The target is a protein from Actinomycetes that contains a bacterial transcriptional activator domain.

Its sequence is: MTIELTLLTSVSHRGKEITAPRLRALLALLAGEPRAGCGTGRLVAGLWPDEQPENPTKALQILVSRARSLLGGEVIASTPIGYRIALREDEVDAWAVQLHAAAATEKARAGDHHGAVAETEEGLALWDGAPAEGGLLDDPWRRCASNSPPRTGF

The binder starts as this 88-residue miniprotein: NAALNFYNFLKNIKEAKEMLKELLKTLKKKLAGGEDDEVEELLELLIYLIDVLLLMMLIYVIMAAMEEEEEEEEEEEEEEEEEEEEEE

This is the structural model for those sequences.
Amino acid sequence: MTIELTLLTSVSHRGKEITAPRLRALLALLAGEPRAGCGTGRLVAGLWPDEQPENPTKALQILVSRARSLLGGEVIASTPIGYRIALREDEVDAWAVQLHAAAATEKARAGDHHGAVAETEEGLALWDGAPAEGGLLDDPWRRCASNSPPRTGF
Amino acid sequence: NAALNFYNFLKNIKEAKEMLKELLKTLKKKLAGGEDDEVEELLELLIYLIDVLLLMMLIYVIMAAMEEEEEEEEEEEEEEEEEEEEEE
């Protein structure tokens, strides 16, 4: 699991902070709709809630063009109704937390309480920039625990 | 006022995150102590709260970005295309 885009600790891509406010809002709006993405209308409404530009569709196209220039041309994909983030679920921190929560639910239903707790711990660690990914402290004993439940009893 | 509401929203997110950490600690202790009857209920609660807090965090990111944009850069939505699009 390699996080490319963070939204929960800071808004950054590959470790570079995204400082433009409207780009940060664009990414957060798109992240809220992981698979289908957002339609142009919802994006315009979210990005310009008070006063819309004279040509909202063009303003959005320009913003997306800036995002692609900063992040790489394949990070934001066009869809028939608008745009989406074209990263994997394990490459966006908010989506990776959702994956851990889903895995925790499945393990809890299977009676694997140690595994379920480990999944929630992994998910919360993404929120703190904690050692699961080499934040402030890189802990090599903590492999991605998604495949290995041996240390949960600690 | 809007500034106070924004501050309270962020404060609630930070407090909720700390509560989740404490709930996780409690779960780990009960699991190690073999207190299975409470673990399942607390685990379901923890998973639910993670999902709720995640949504709140995304909303916070949008709100904070919009507050900054209102204050700092009023790029009027530039329609300054390069002059080369001028019709010939």

The site is mostly helical, running from the target's P21, R22 and R24 across a largely nonpolar stretch around A28, A104, L124 and W127 to H113 and H114. Two binder helices lie against it. All structures and effects on binding here are computed, not measured. Each candidate is made from the working design, the best so far, and replaces it only if predicted to do better.

Binder E68 and E69 rest on the target's P21 and form salt bridges with its R24 and R22, respectively. With E68I and E69Y, would the complex be more or less stable? Less stable, the prediction says. I68 reaches target C144 and Y69 reaches L47, but the salt bridges are gone. Added packing probably cannot repay the lost charge pairing.

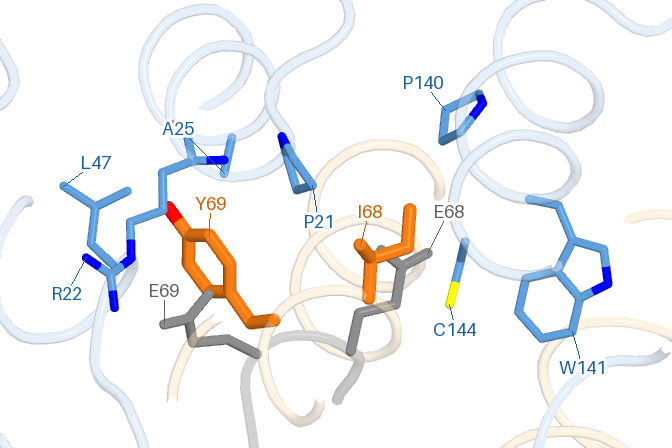
E68I and E69Y near target P21, R22, L47 and C144, with old side chains gray, new ones orange and target residues blue. Each close-up shows one of several predicted models, with close polar atoms joined by dashes; the text follows the consensus of the predictions, so the two can differ.

In the binder's first helix, L31 lies against target H113, H114 and V117. Following L31N, how does binding compare with the working design? It is predicted to be far worse. Asparagine makes a hydrogen bond to H114 but gives up leucine's packing, which suggests that this patch needs nonpolar cover.

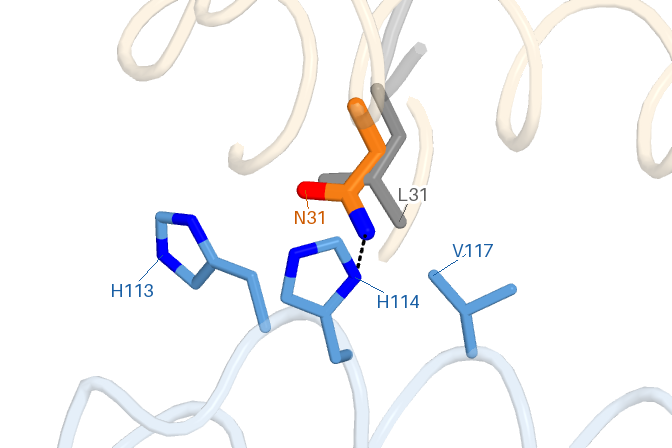
L31N beside target H113, H114 and V117.

On the second helix, binder L43 touches target A108 and A116. How does L43H alter recognition of the target? Modelled recognition worsens sharply. Histidine meets A116 and V117 and hydrogen-bonds to T120, but the binder shifts, and its L20, L31 and I47 lose contacts. A polar ring seems to fit poorly among these small nonpolar residues.

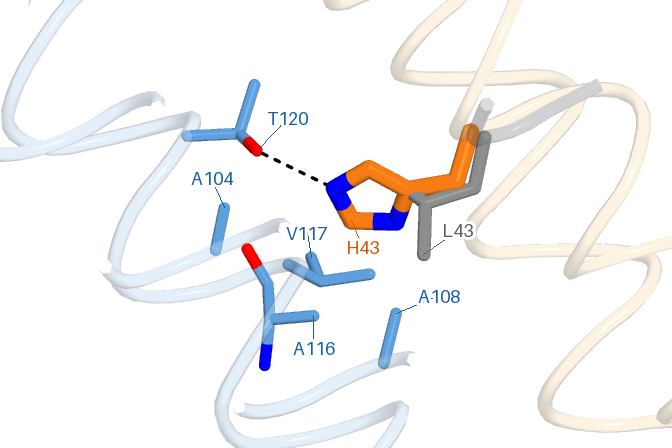
L43H among target A108, A116, V117 and T120.

Binder L24 sits against target E121 and L124. What affinity change is expected for L24K? A decrease. Lysine stays beside E121 without forming a salt bridge, contact with L124 disappears, and the binder moves. Covering the target's leucine apparently matters more than putting a positive charge near its glutamate.

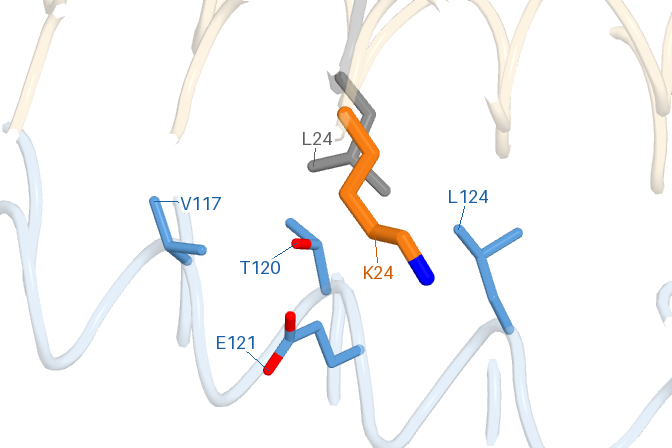
L24K near target E121 and L124.

Binder A65 nestles against target P21 and A25, while E77 has no lasting contact. Do A65L and E77I reduce affinity? Yes, the predicted drop is large. I77 stays unengaged, and L65 adds target R22 and L47, but the binder shifts and its E68 loses the bridge to R24. Crowding at 65 is plausible, though neither swap is tested alone.

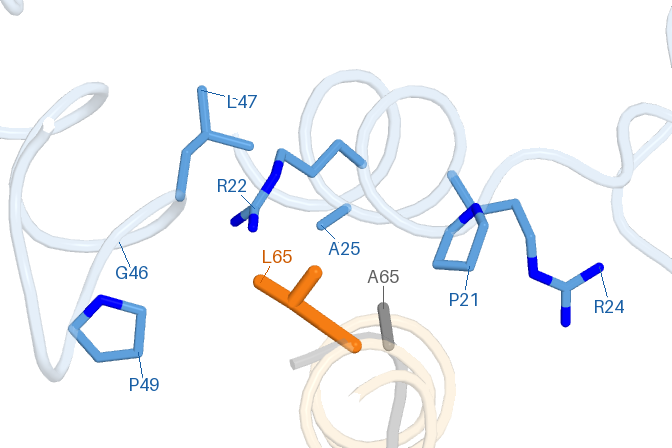
A65L near target P21, R22, A25 and L47.

Binder K17 lies on target W127 and pairs with D128, and binder L58 touches target L7 and A31. With K17L and L58Y, would the complex be more or less stable? About equally stable, by prediction, so neither swap is kept. L17 retains W127 without the salt bridge. Y58 leaves L7, spreads over A28, A31, G32 and A94, and hydrogen-bonds to the A31 backbone. The swaps may each be neutral, or they may cancel.

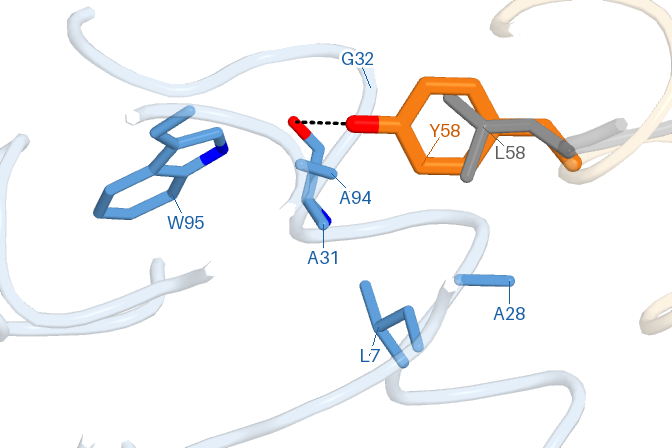
L58Y near target L7, A28, A31, G32 and A94.

Binder I47 rests on target A104. Following I47M, how does binding compare? It is computed to be much worse. Methionine additionally reaches A101 and T120, yet binder I50 loses T120 and binder L20 loses L124. The longer side chain may disturb the packing around it.

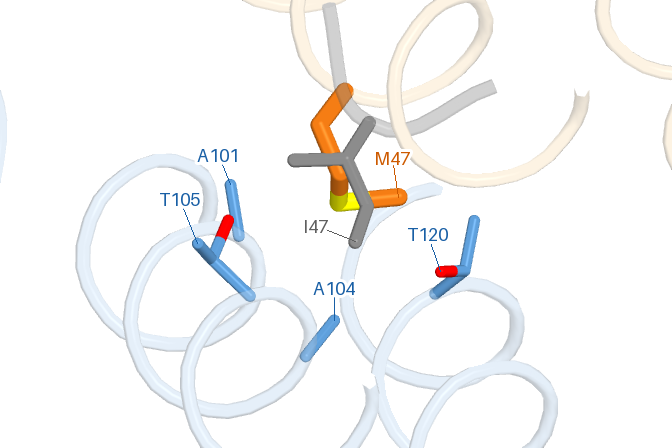
I47M near target A101, A104 and T120.

Binder L43 touches target A108 and A116, and binder I62 covers target A28 and L29. How do L43F and I62P alter recognition? It worsens greatly in the prediction. F43 adds V117, P62 trades L29 for A25, and the binder repositions. A bulky ring could crowd the interface, and proline tends to kink a helix, so either may be responsible.

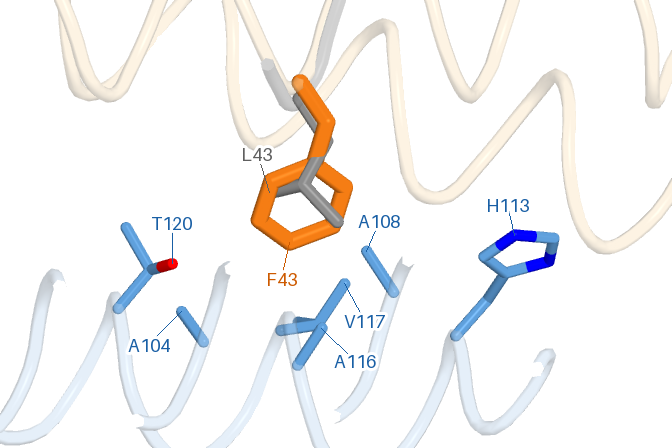
L43F near target A108, A116 and V117.

Binder E81, in the acidic tail, makes no steady contact. What affinity change is expected for E81H? None to speak of, and the swap is set aside. Histidine finds no lasting partner either, presumably leaving the interface as it was.

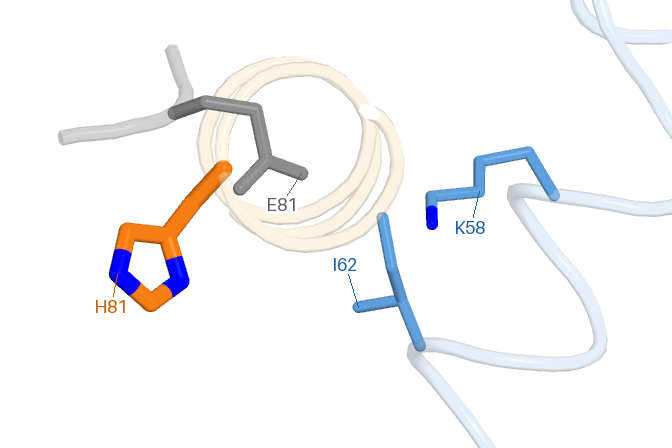
E81H with the target's K58 and I62.

Binder K21 pairs with target D128, while L54 is tucked among target L8, A94, Q98 and W127. Do K21R and L54G reduce affinity? Yes, a reduction is predicted. Arginine preserves the salt bridge, but glycine only grazes L8 and W127, and binder I50 and M57 lose contacts too. The emptied space is the likelier cause, although the swaps come together.

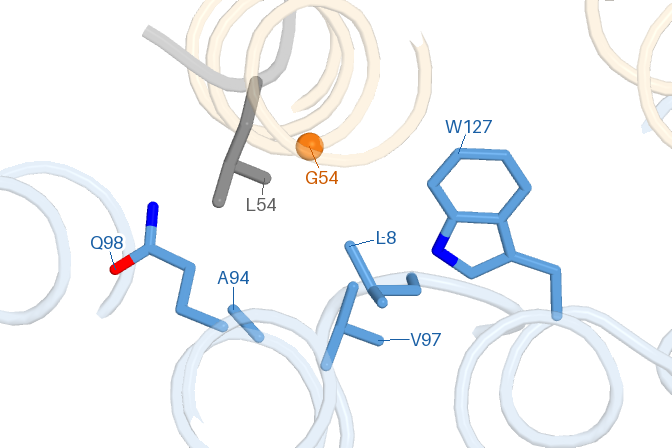
L54G among target L8, A94, Q98 and W127.

Return to binder E68 and E69, paired with target R24 and R22. Would E68T and E69D make the complex more or less stable? Less stable, as modelled. Both new residues merely brush P21, the salt bridges vanish, and the binder shifts. Aspartate keeps the negative charge, so reach probably matters as well.

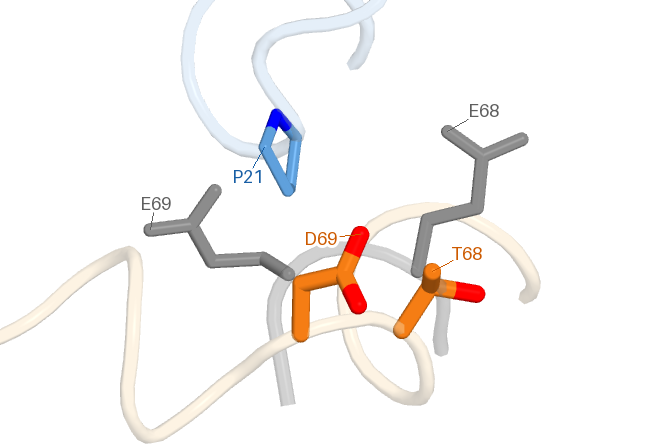
E68T and E69D near target P21, with the old binder laid onto the new pose.

Consider again binder I47, on target A104. Following I47Q, how does binding compare? It is predicted to be worse. Glutamine only skims A101, A104, T105 and T120, while binder L20, L43 and I50 lose contacts. Since methionine also fares badly, isoleucine's compact, branched shape seems to count alongside its nonpolar character.

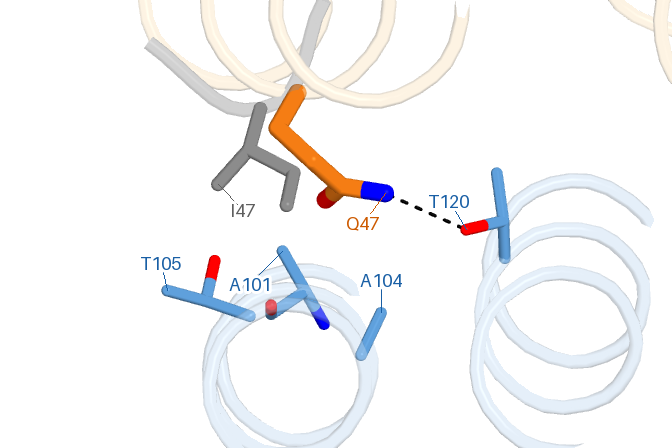
I47Q near target A101, A104, T105 and T120.

Binder K17 meets target W127 and D128, and E68 meets target P21 and R24. How do K17R and E68R alter recognition? Predicted recognition falls steeply. R17 keeps lysine's contacts, whereas R68 holds only P21, and the binder moves. Placing a positive charge near R24 is the natural suspect, though this pair cannot prove it.

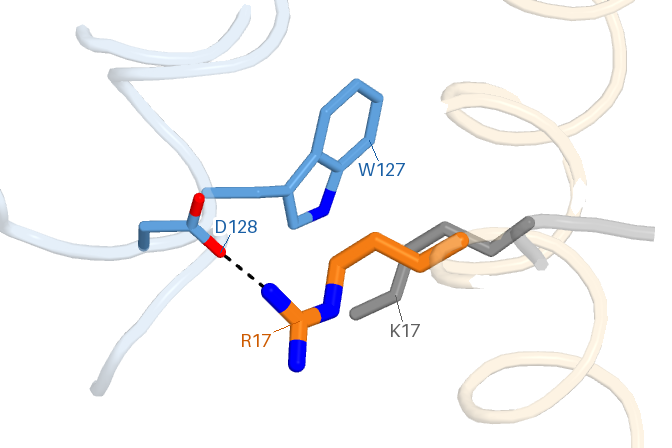
K17R beside target W127 and D128.

Binder I50 lies across target T120 and L124. What affinity change is expected for I50M? An increase, and this candidate becomes the working design. Methionine keeps those contacts and adds G123 as the binder resettles. Glycine has no side chain, so it probably leaves a hollow that a long, flexible residue can fill.

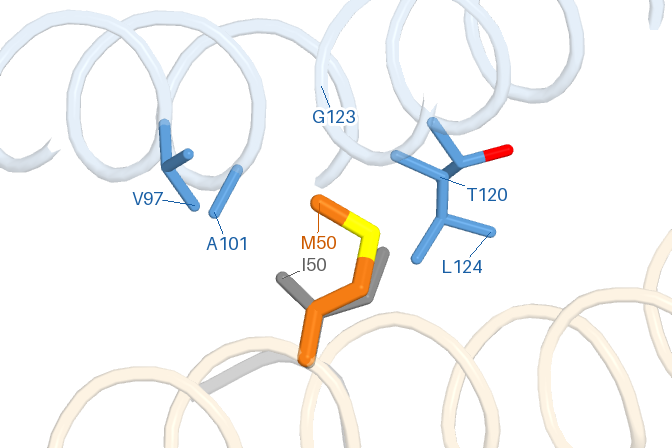
I50M near target T120, G123 and L124.

Binder E87, near the tail's end, has no stable partner. Does E87F reduce affinity? No, predicted affinity stays about the same, and the swap is dropped. The binder shifts and its L10 meets target P140, but phenylalanine itself stays unengaged, probably too remote to contribute.

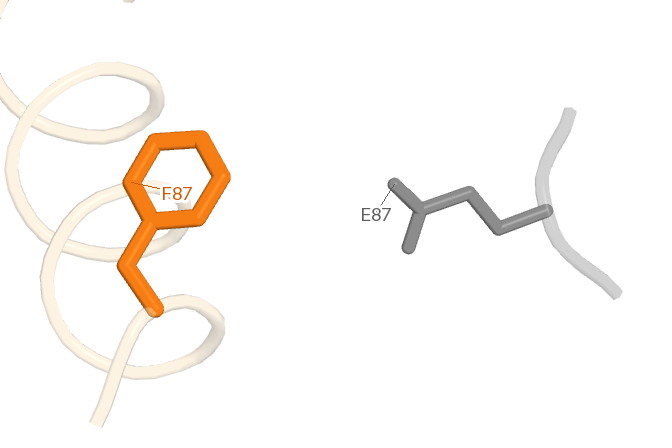
E87F, with the old binder laid onto the new pose and no target residue close enough to draw.

Binder A2 makes no steady contact. In the working design, K17 lies on target W127, hydrogen-bonds to its backbone and pairs with D128. With A2R and K17L, would the complex be more or less stable? More stable, by prediction, so both swaps are kept. R2 remains unengaged, and L17 keeps only the packing on W127. The binder shifts, its E71 gaining a salt bridge to target R151 and its L54 losing target V97. Leucine may suit the tryptophan ring, but K17L brings no net gain alongside L58Y, so neither swap can claim the credit alone.

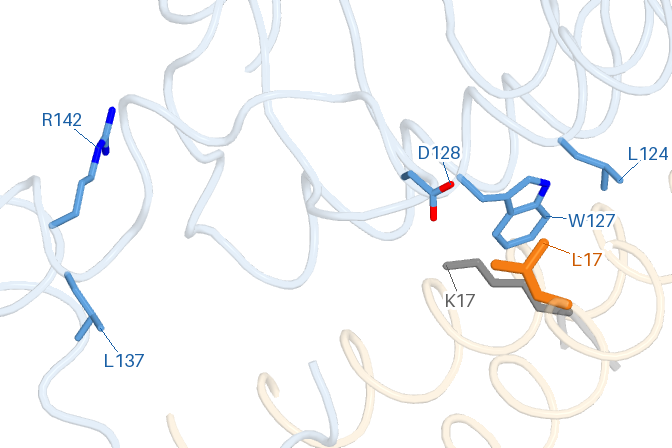
K17L near target L124, W127 and D128.

The best design overall carries A2R, K17L and I50M, and is predicted to bind better than the start, with a confidently modelled interface.

Its sequence is: NRALNFYNFLKNIKEALEMLKELLKTLKKKLAGGEDDEVEELLELLIYLMDVLLLMMLIYVIMAAMEEEEEEEEEEEEEEEEEEEEEE

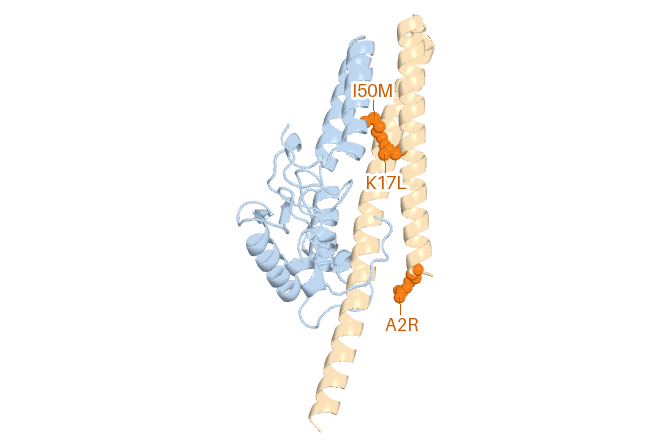
The final complex, with the target pale blue, the binder pale orange and side chains that differ from the start as orange spheres.

So what does this target want? The predictions favor a closely fitted nonpolar core: binder leucines at 24 over target L124, at 31 over the histidines and V117, and at 43 by A116, with isoleucine at 47 against A104 and methionine at 50 reaching G123. With less certainty, because these swaps come in pairs, they favor leucine at 54, a helix-friendly nonpolar residue at 62, small alanine at 65, and glutamates at 68 and 69 facing the target's arginines. Binder position 17 can meet W127 with leucine, while K21 still pairs with target D128.

The predictions argue against polar residues or holes in the core, extra bulk where the fit is already close, and shortening, neutralizing or reversing the acids at 68 and 69. Swaps at 81 and 87 in the tail offer little, and extra contacts seem to help only when the surrounding packing survives.